# Designing a nanobody against a Salvia divinorum protease inhibitor

The target was a serine protease inhibitor of the potato inhibitor I family, from Salvia divinorum.

Target sequence, possibly one domain of the protein: MQSSVDQLICRGKTSWPELLMKNGEEAAVVIESENPFVRAMVIKEGTPVSYIFSCNRVLVVVNECGNVISIPVVG

Starting nanobody, numbered sequentially along the chain: EVQLVESGGGLVQTGDSLRLSCAASGSIDDDYGPAWFRQAPGKQRELVARVLSFGSTYYADFAKVRFTISRDTAKQTVYLQMSSLRPEDTAVYYCAVLLEGRWYWGQGTQVTVSS

Computed backbone of the complex, before any changes:
């Protein structure tokens, strides 16, 4: 749910299906290059994180080998 | 909390150069890249430049040739070097950082470019 303060909306690209199975750190660089309004955060599968929606965050979930295992999306 | 203080704005003429500075202080656990935004009267605040995660930089199209973002990590200071200034660059310039999915802003510094 988005606050009405500043009338923020999610800006720019919001999904990167093409990064599935790519290296997570390389994926994070691509994500921030393509949408400069977000921080791409590489996290391991199973890491506890806040699931409060944010237009300025992309979680890049990786396996133990560091490869992206779910499509990165804004949220 | 984080505190950002901009300085270096002022009145300049078309074609001049100007360097903006932003001093950051406070509890910054993770600095993923300071940024400069600007806002002209009646317009939305727009991104000018940002230091991205892993050290690369992003520039808006209008800034790519004429503006340079840099930082001095030891001083926690971020700079925006602006050259070949034009009247359309007139705006309040804001230093910003993106922490934990939120933008934090300085108070802004006015840049006015006269003909």
């Amino acid at each position: 749910m988005q606050s009405s303060v500043d009338q923020l909306i999610c800006r720019g690209k919001t999904s990167w299906p093409e990064l599935l199975m790519k290296n997570g750190e390389e994926a994070a660089v691509v994500i921030e290059s393509e949408n400069p309004f977000v921080r791409a955060m590489v996290i391991k599968e199973g890491t506890p994180v806040s699931y409060i929606f944010s237009c300025n965050r992309v979680l890049v979930v990786v396996n133990e080998c560091g490869n992206v295992i779910s499509i990165p999306v804004v949220g | 909390e984080v505190q950002l203080v901009e300085s270096g704005g002022g009145l300049v003429q078309t074609g001049d150069s100007l360097r903006l500075s932003c001093a950051a202080s406070g509890s910054i656990d993770d600095d993923y890249g300071p940024a400069w935004f600007r806002q002209a009267p009646g317009k939305q605040r727009e991104l000018v430049a940002r230091v991205l995660s892993f050290g690369s930089t992003y520039y808006a199209d209008f800034a790519k040739v004429r503006f340079t973002i840099s930082r001095d990590t030891a001083k926690q200071t971020v700079y925006l070097q602006m050259s070949s200034l034009r009247p359309e660059d007139t705006a309040v310039y804001y230093c910003a950082v993106l922490l934990e999915g939120r933008w934090y802003w300085g108070q802004g510094t006015q840049v006015t470019v006269s003909s």

Structures and shifts in binding were all computed, and none was checked by experiment.

## 1. Candidate p.Ser53Tyr

The change p.Ser53Tyr, in the binder's CDR2 loop, was predicted to diminish binding. Ser53 had hydrogen-bonded through both backbone and side chain to Glu32, on a target helix. With tyrosine, the nanobody could not be placed reliably. The bulky ring probably could not reproduce serine's close approach to the carboxylate, and the starting design remained the parent sequence.

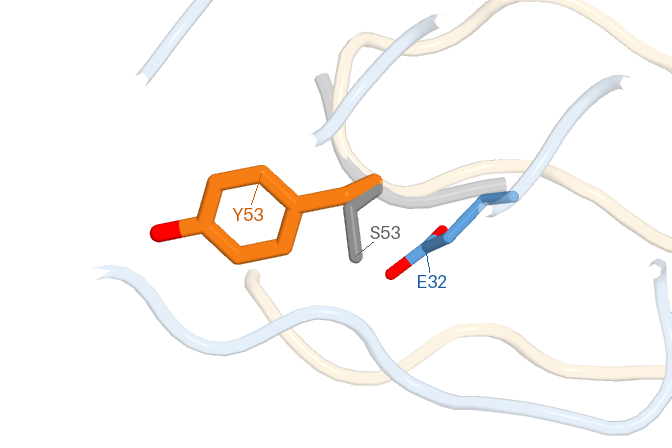
The p.Ser53Tyr variant laid onto the parent pose near target Glu32, with the old side chain gray, the new one orange and target residues blue. Dashes in these pictures mark polar contacts in a single prediction; only those that persist from model to model count as bonds in the text.

## 2. Candidate p.Leu52Val, p.Phe54Met, p.Gly101Ser

Together, p.Leu52Val, p.Phe54Met and p.Gly101Ser had a negative predicted effect. In CDR2, Leu52 had rested against target Glu32, and Phe54 against target Ala28 and Val29. In CDR3, the Gly101 backbone had hydrogen-bonded to target Ser54. No dependable complex emerged, and the loss could not be assigned to any one change.

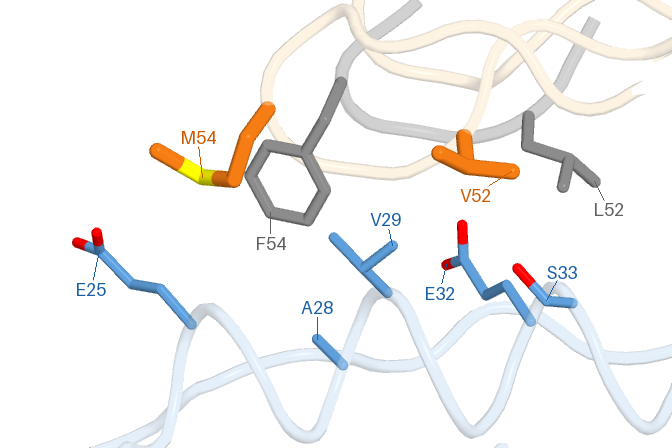
The changes p.Phe54Met and p.Leu52Val beside target Glu25, Ala28, Val29, Glu32 and Ser33.

## 3. Candidate p.Phe54Tyr

Predicted binding was about the same with p.Phe54Tyr, which was not kept. The new ring still met target Val29 but no longer Ala28, while the backbone of binder Tyr32 gained a hydrogen bond to target Arg39. The helix surface apparently tolerated an added hydroxyl without rewarding it.

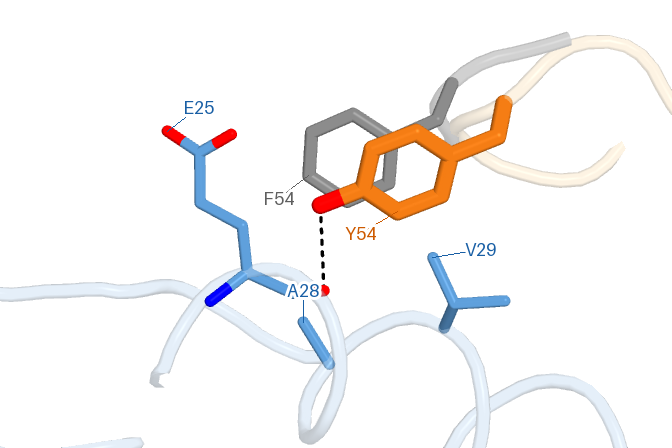
The change p.Phe54Tyr with target Glu25, Ala28 and Val29.

## 4. Candidate p.Arg50Met, p.Gly101Gln, p.Trp103Lys

Combining p.Arg50Met, p.Gly101Gln and p.Trp103Lys was predicted to diminish binding. Arg50, in CDR2, had formed a salt bridge with target Glu32 and hydrogen bonds to the target backbone at Pro36 and Val38. Methionine could supply neither, a plausible reason why the model found no convincing arrangement. However, binder Gly101 had bonded to target Ser54, and binder Trp103 had grazed target Pro36, Phe37 and Asn56, so those changes may also have mattered.

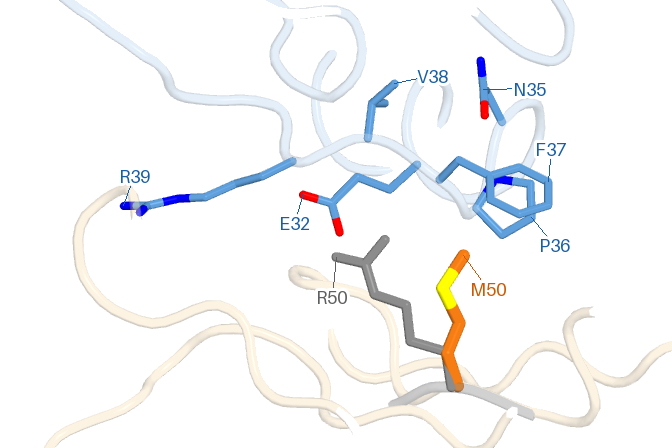
The change p.Arg50Met overlaid on the parent pose, with target Glu32 and Asn35 through Arg39.

## 5. Candidate p.Tyr32Phe

In CDR1, p.Tyr32Phe had a neutral predicted effect and was not adopted. Either ring only brushed target Arg39, suggesting that the hydroxyl contributed little. The nanobody shifted and traded contacts: among them, its Arg45 gained a hydrogen bond to target Gln2, and its Tyr58 moved from target Pro36 to Ser33.

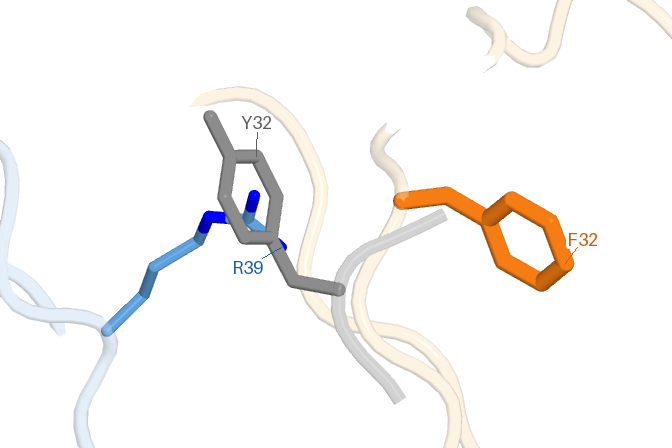
The change p.Tyr32Phe next to target Arg39.

## 6. Candidate p.Arg50Asp, p.Leu52Asn, p.Ser53Ala

The predicted effect of p.Arg50Asp, p.Leu52Asn and p.Ser53Ala was negative. All three original CDR2 residues had engaged target Glu32, and without them the binding geometry was uncertain. Aspartate likely brought a repelling charge toward the glutamate, asparagine replaced a hydrophobic surface, and alanine removed a bonding hydroxyl. Their separate costs were unknown.

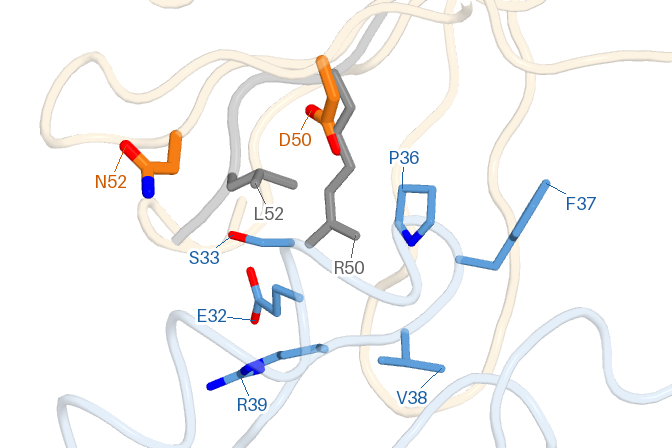
The changes p.Arg50Asp and p.Leu52Asn overlaid on the parent pose, with target Glu32, Ser33 and Pro36 through Arg39.

## 7. Candidate p.Gly101Asp

In CDR3, p.Gly101Asp was predicted to boost binding. Aspartate preserved glycine's backbone hydrogen bond to target Ser54 and added close contact with target Ser54 and Arg57. A short acidic side chain probably suited this spot because it filled space beside a positively charged arginine. This candidate became the parent sequence.

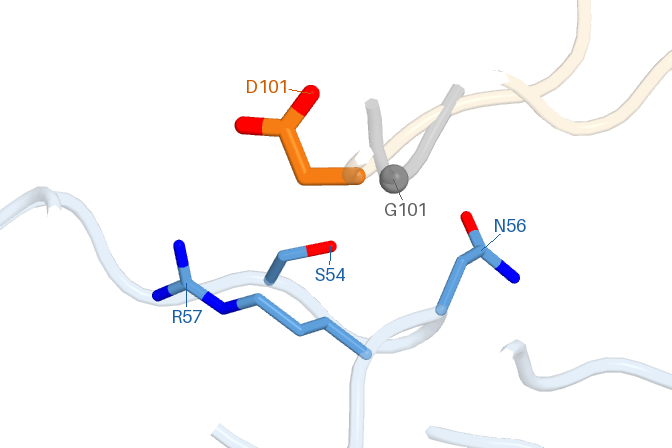
The change p.Gly101Asp among target Ser54, Asn56 and Arg57.

## 8. Candidate p.Phe54Ser, p.Tyr58Ala, p.Leu99Asp

Making p.Phe54Ser, p.Tyr58Ala and p.Leu99Asp at once had a negative predicted effect. Binder position 54 went from lying against target Ala28 and Val29 to skimming Val29, and position 58 lost its contact with target Pro36. Neither residue at CDR3 position 99 touched the target consistently.

Elsewhere, binder Arg50 exchanged its salt bridge for further hydrogen bonds to the target backbone, and binder Asp101 lost its bond to target Ser54. Removing two aromatic rings may have loosened the fit, though the new charge could also have contributed.

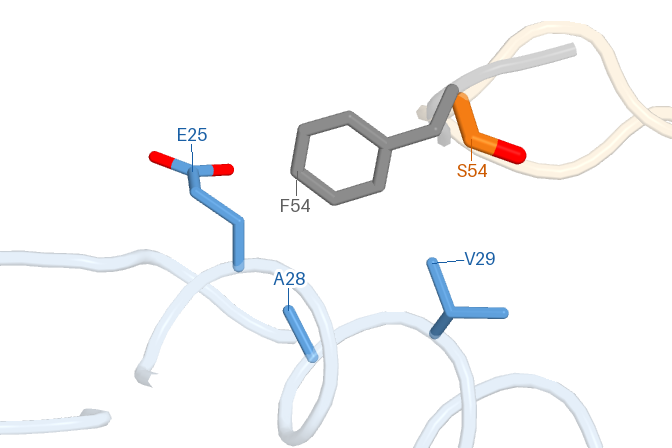
The change p.Phe54Ser facing target Glu25, Ala28 and Val29.

## 9. Candidate p.Tyr32Trp, p.Asp101Asn, p.Arg102Gly

The trio p.Tyr32Trp, p.Asp101Asn and p.Arg102Gly was predicted to diminish binding. Binder positions 32 and 102 kept only glancing contact with target Arg39 and Asn56, respectively. Asn101, however, lost aspartate's hold on target Ser54 and Arg57. The missing negative charge was a reasonable suspect, although glycine might also have made CDR3 too flexible.

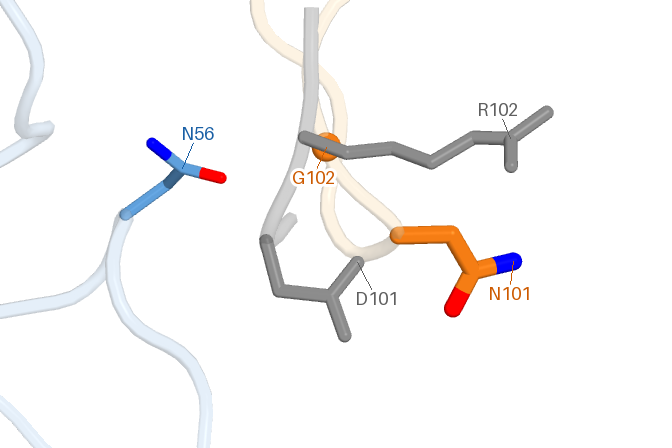
The changes p.Asp101Asn and p.Arg102Gly near target Asn56, with the parent binder laid onto the new pose.

## 10. Candidate p.Asp30Ser

The change p.Asp30Ser left predicted binding essentially level and was not retained. Neither side chain at this CDR1 position engaged the target steadily. Binder Asp31 gained a backbone hydrogen bond to target Arg39, and binder Gln44 reached target Arg11, without evident benefit.

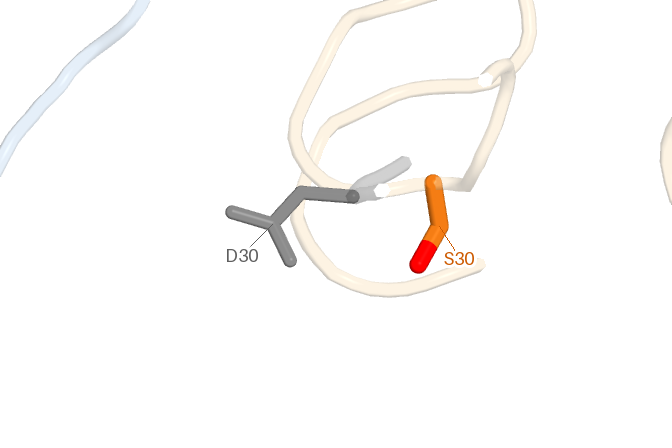
The change p.Asp30Ser, with the parent binder laid onto the new pose and no target residue near enough to draw.

## 11. Candidate p.Tyr32Trp

On its own, p.Tyr32Trp had a neutral predicted effect, so the parent sequence stood. The nanobody shifted, and the larger ring lost tyrosine's faint contact with target Arg39. This tolerance suggested that candidate 9 had suffered mainly from one or both of its CDR3 changes.

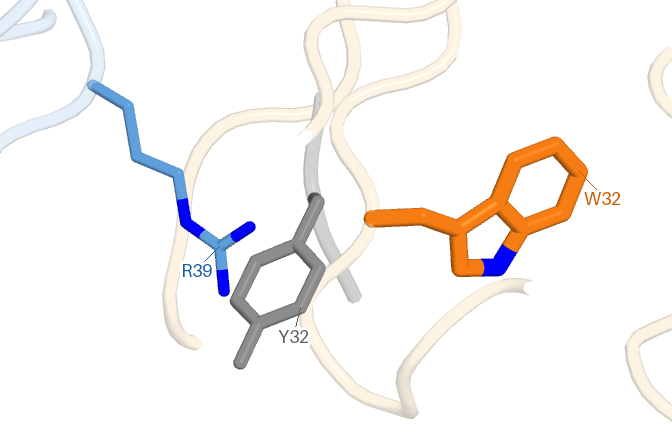
The change p.Tyr32Trp shown with target Arg39.

## 12. Candidate p.Leu98Tyr

For p.Leu98Tyr, in CDR3, the predicted effect was negative. Leucine had nestled against target Val38 and Arg39, whereas tyrosine met Arg39 and Asn56 and hydrogen-bonded to the latter's backbone. The nanobody also moved: its Leu47 left target Phe37, and its Phe54 swapped target Ala28 and Val29 for Glu25 and Val42. Accommodating the ring seemingly cost more than the new bond returned.

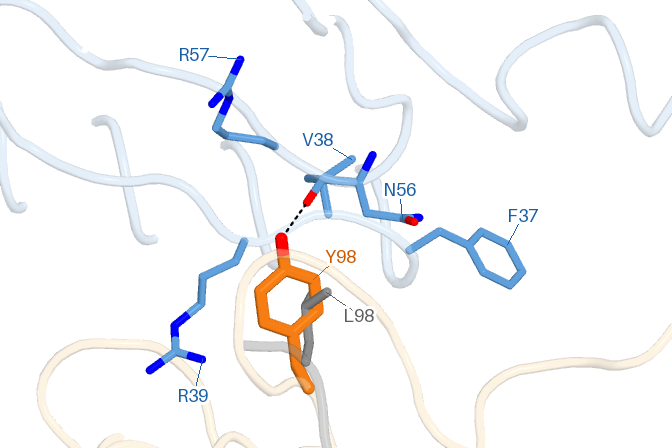
The change p.Leu98Tyr with target Phe37, Val38, Arg39, Asn56 and Arg57.

## 13. Candidate p.Ser53Tyr

Applied to the parent sequence carrying Asp101, p.Ser53Tyr was predicted to diminish binding sharply. Serine had again bonded to target Glu32 through backbone and side chain, and tyrosine again left no trustworthy placement. The repeat supported the idea that this site had little room for a large residue.

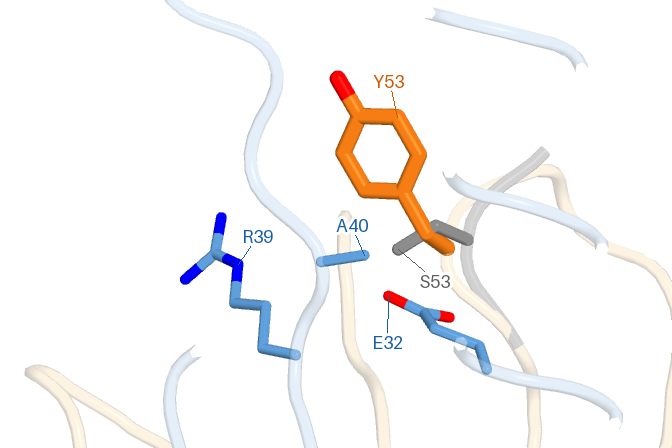
The change p.Ser53Tyr with target Glu32, Arg39 and Ala40.

## 14. Candidate p.Glu100Asp

Shortening a CDR3 side chain through p.Glu100Asp made little predicted difference, and the change was dropped. Glutamate had lightly touched target Arg39, Met41, Asn56 and Arg57, while aspartate made no lasting contact. Gains elsewhere, including a backbone hydrogen bond from binder Asp101 to target Asn56, may have offset contacts lost by binder Leu47 and Phe54.

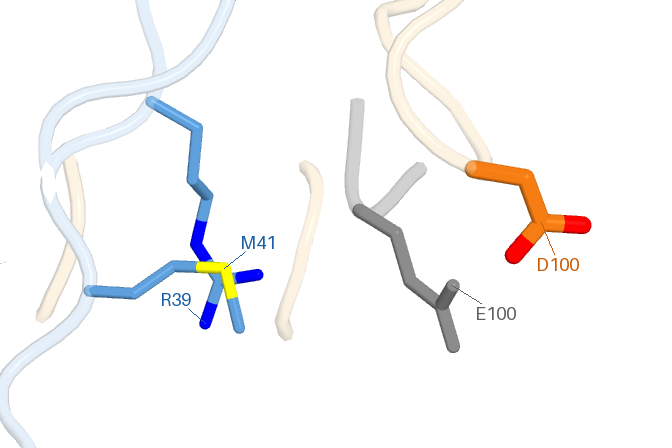
The change p.Glu100Asp near target Arg39 and Met41.

## 15. Candidate p.Trp103Leu

The change p.Trp103Leu had a strongly negative predicted effect. In the parent sequence, this CDR3 tryptophan had leaned on target Phe37, and with leucine the complex could not be modelled with confidence. Hydrophobicity alone seemed insufficient, perhaps because covering this target loop required the reach and broad face of the indole ring.

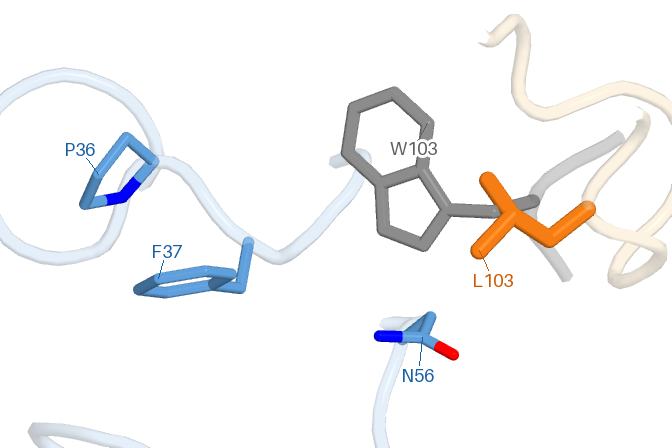
The p.Trp103Leu variant laid onto the parent pose, with target Pro36, Phe37 and Asn56.

## 16. Candidate p.Asp29Phe, p.Phe54Ser, p.Leu99Asn

Jointly, p.Asp29Phe, p.Phe54Ser and p.Leu99Asn were predicted to boost binding greatly, and all three were kept. Position 29, in CDR1, had no stable target contact before or after. Binder Ser54 retained contact with target Val29 but not Ala28, binder Asn99 just reached target Arg39 where leucine had no steady partner, and binder Gln44 settled against target Arg11.

These modest differences did not explain so large a gain. No change was isolated, and p.Phe54Ser had also appeared in the unfavorable candidate 8.

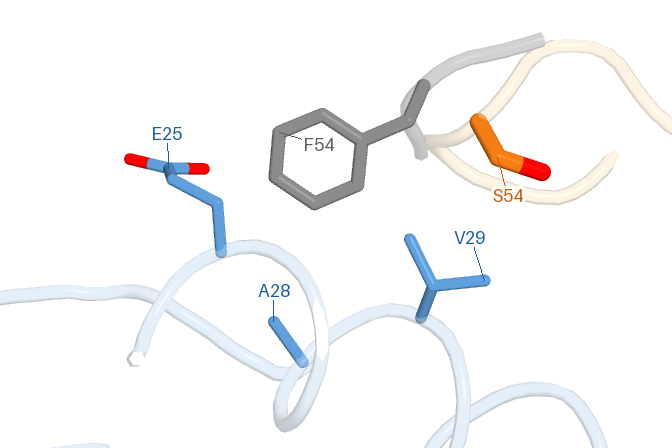
The change p.Phe54Ser alongside target Glu25, Ala28 and Val29.

## The final design and what the predictions favored

Candidate 16 was the best overall, carrying p.Asp29Phe, p.Phe54Ser, p.Leu99Asn and p.Gly101Asp. Its interface was modelled confidently, and its predicted binding was far better than that of the starting nanobody.

Final sequence: EVQLVESGGGLVQTGDSLRLSCAASGSIFDDYGPAWFRQAPGKQRELVARVLSSGSTYYADFAKVRFTISRDTAKQTVYLQMSSLRPEDTAVYYCAVLNEDRWYWGQGTQVTVSS

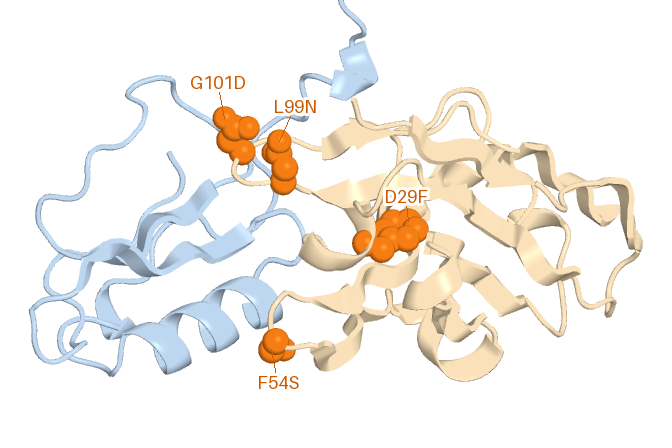
The whole final complex, with the target pale blue, the binder pale orange and side chains that differ from the start as orange spheres.

The predictions favored a CDR2 built around target Glu32: a positive Arg50 that also bonded to the neighboring target loop, a hydrophobic Leu52 and a small, hydrogen-bonding Ser53. Target Pro36 and Phe37 were covered by nonpolar and aromatic side chains, namely the binder's Phe37, Leu47, Tyr58 and Trp103. In CDR3, the models preferred leucine to tyrosine at 98, tryptophan to leucine at 103, and aspartate at 101, which formed a salt bridge with target Arg57 in the final complex.

Binder positions 30, 32, 54 and 100 tolerated some variation, while Phe29, Ser54 and Asn99 were supported only as a set. Above all, the predictions favored avoiding extra bulk at binder positions 53 and 98, loss of the large ring at 103, and combinations that stripped the positive charge from 50 or the negative charge from 101.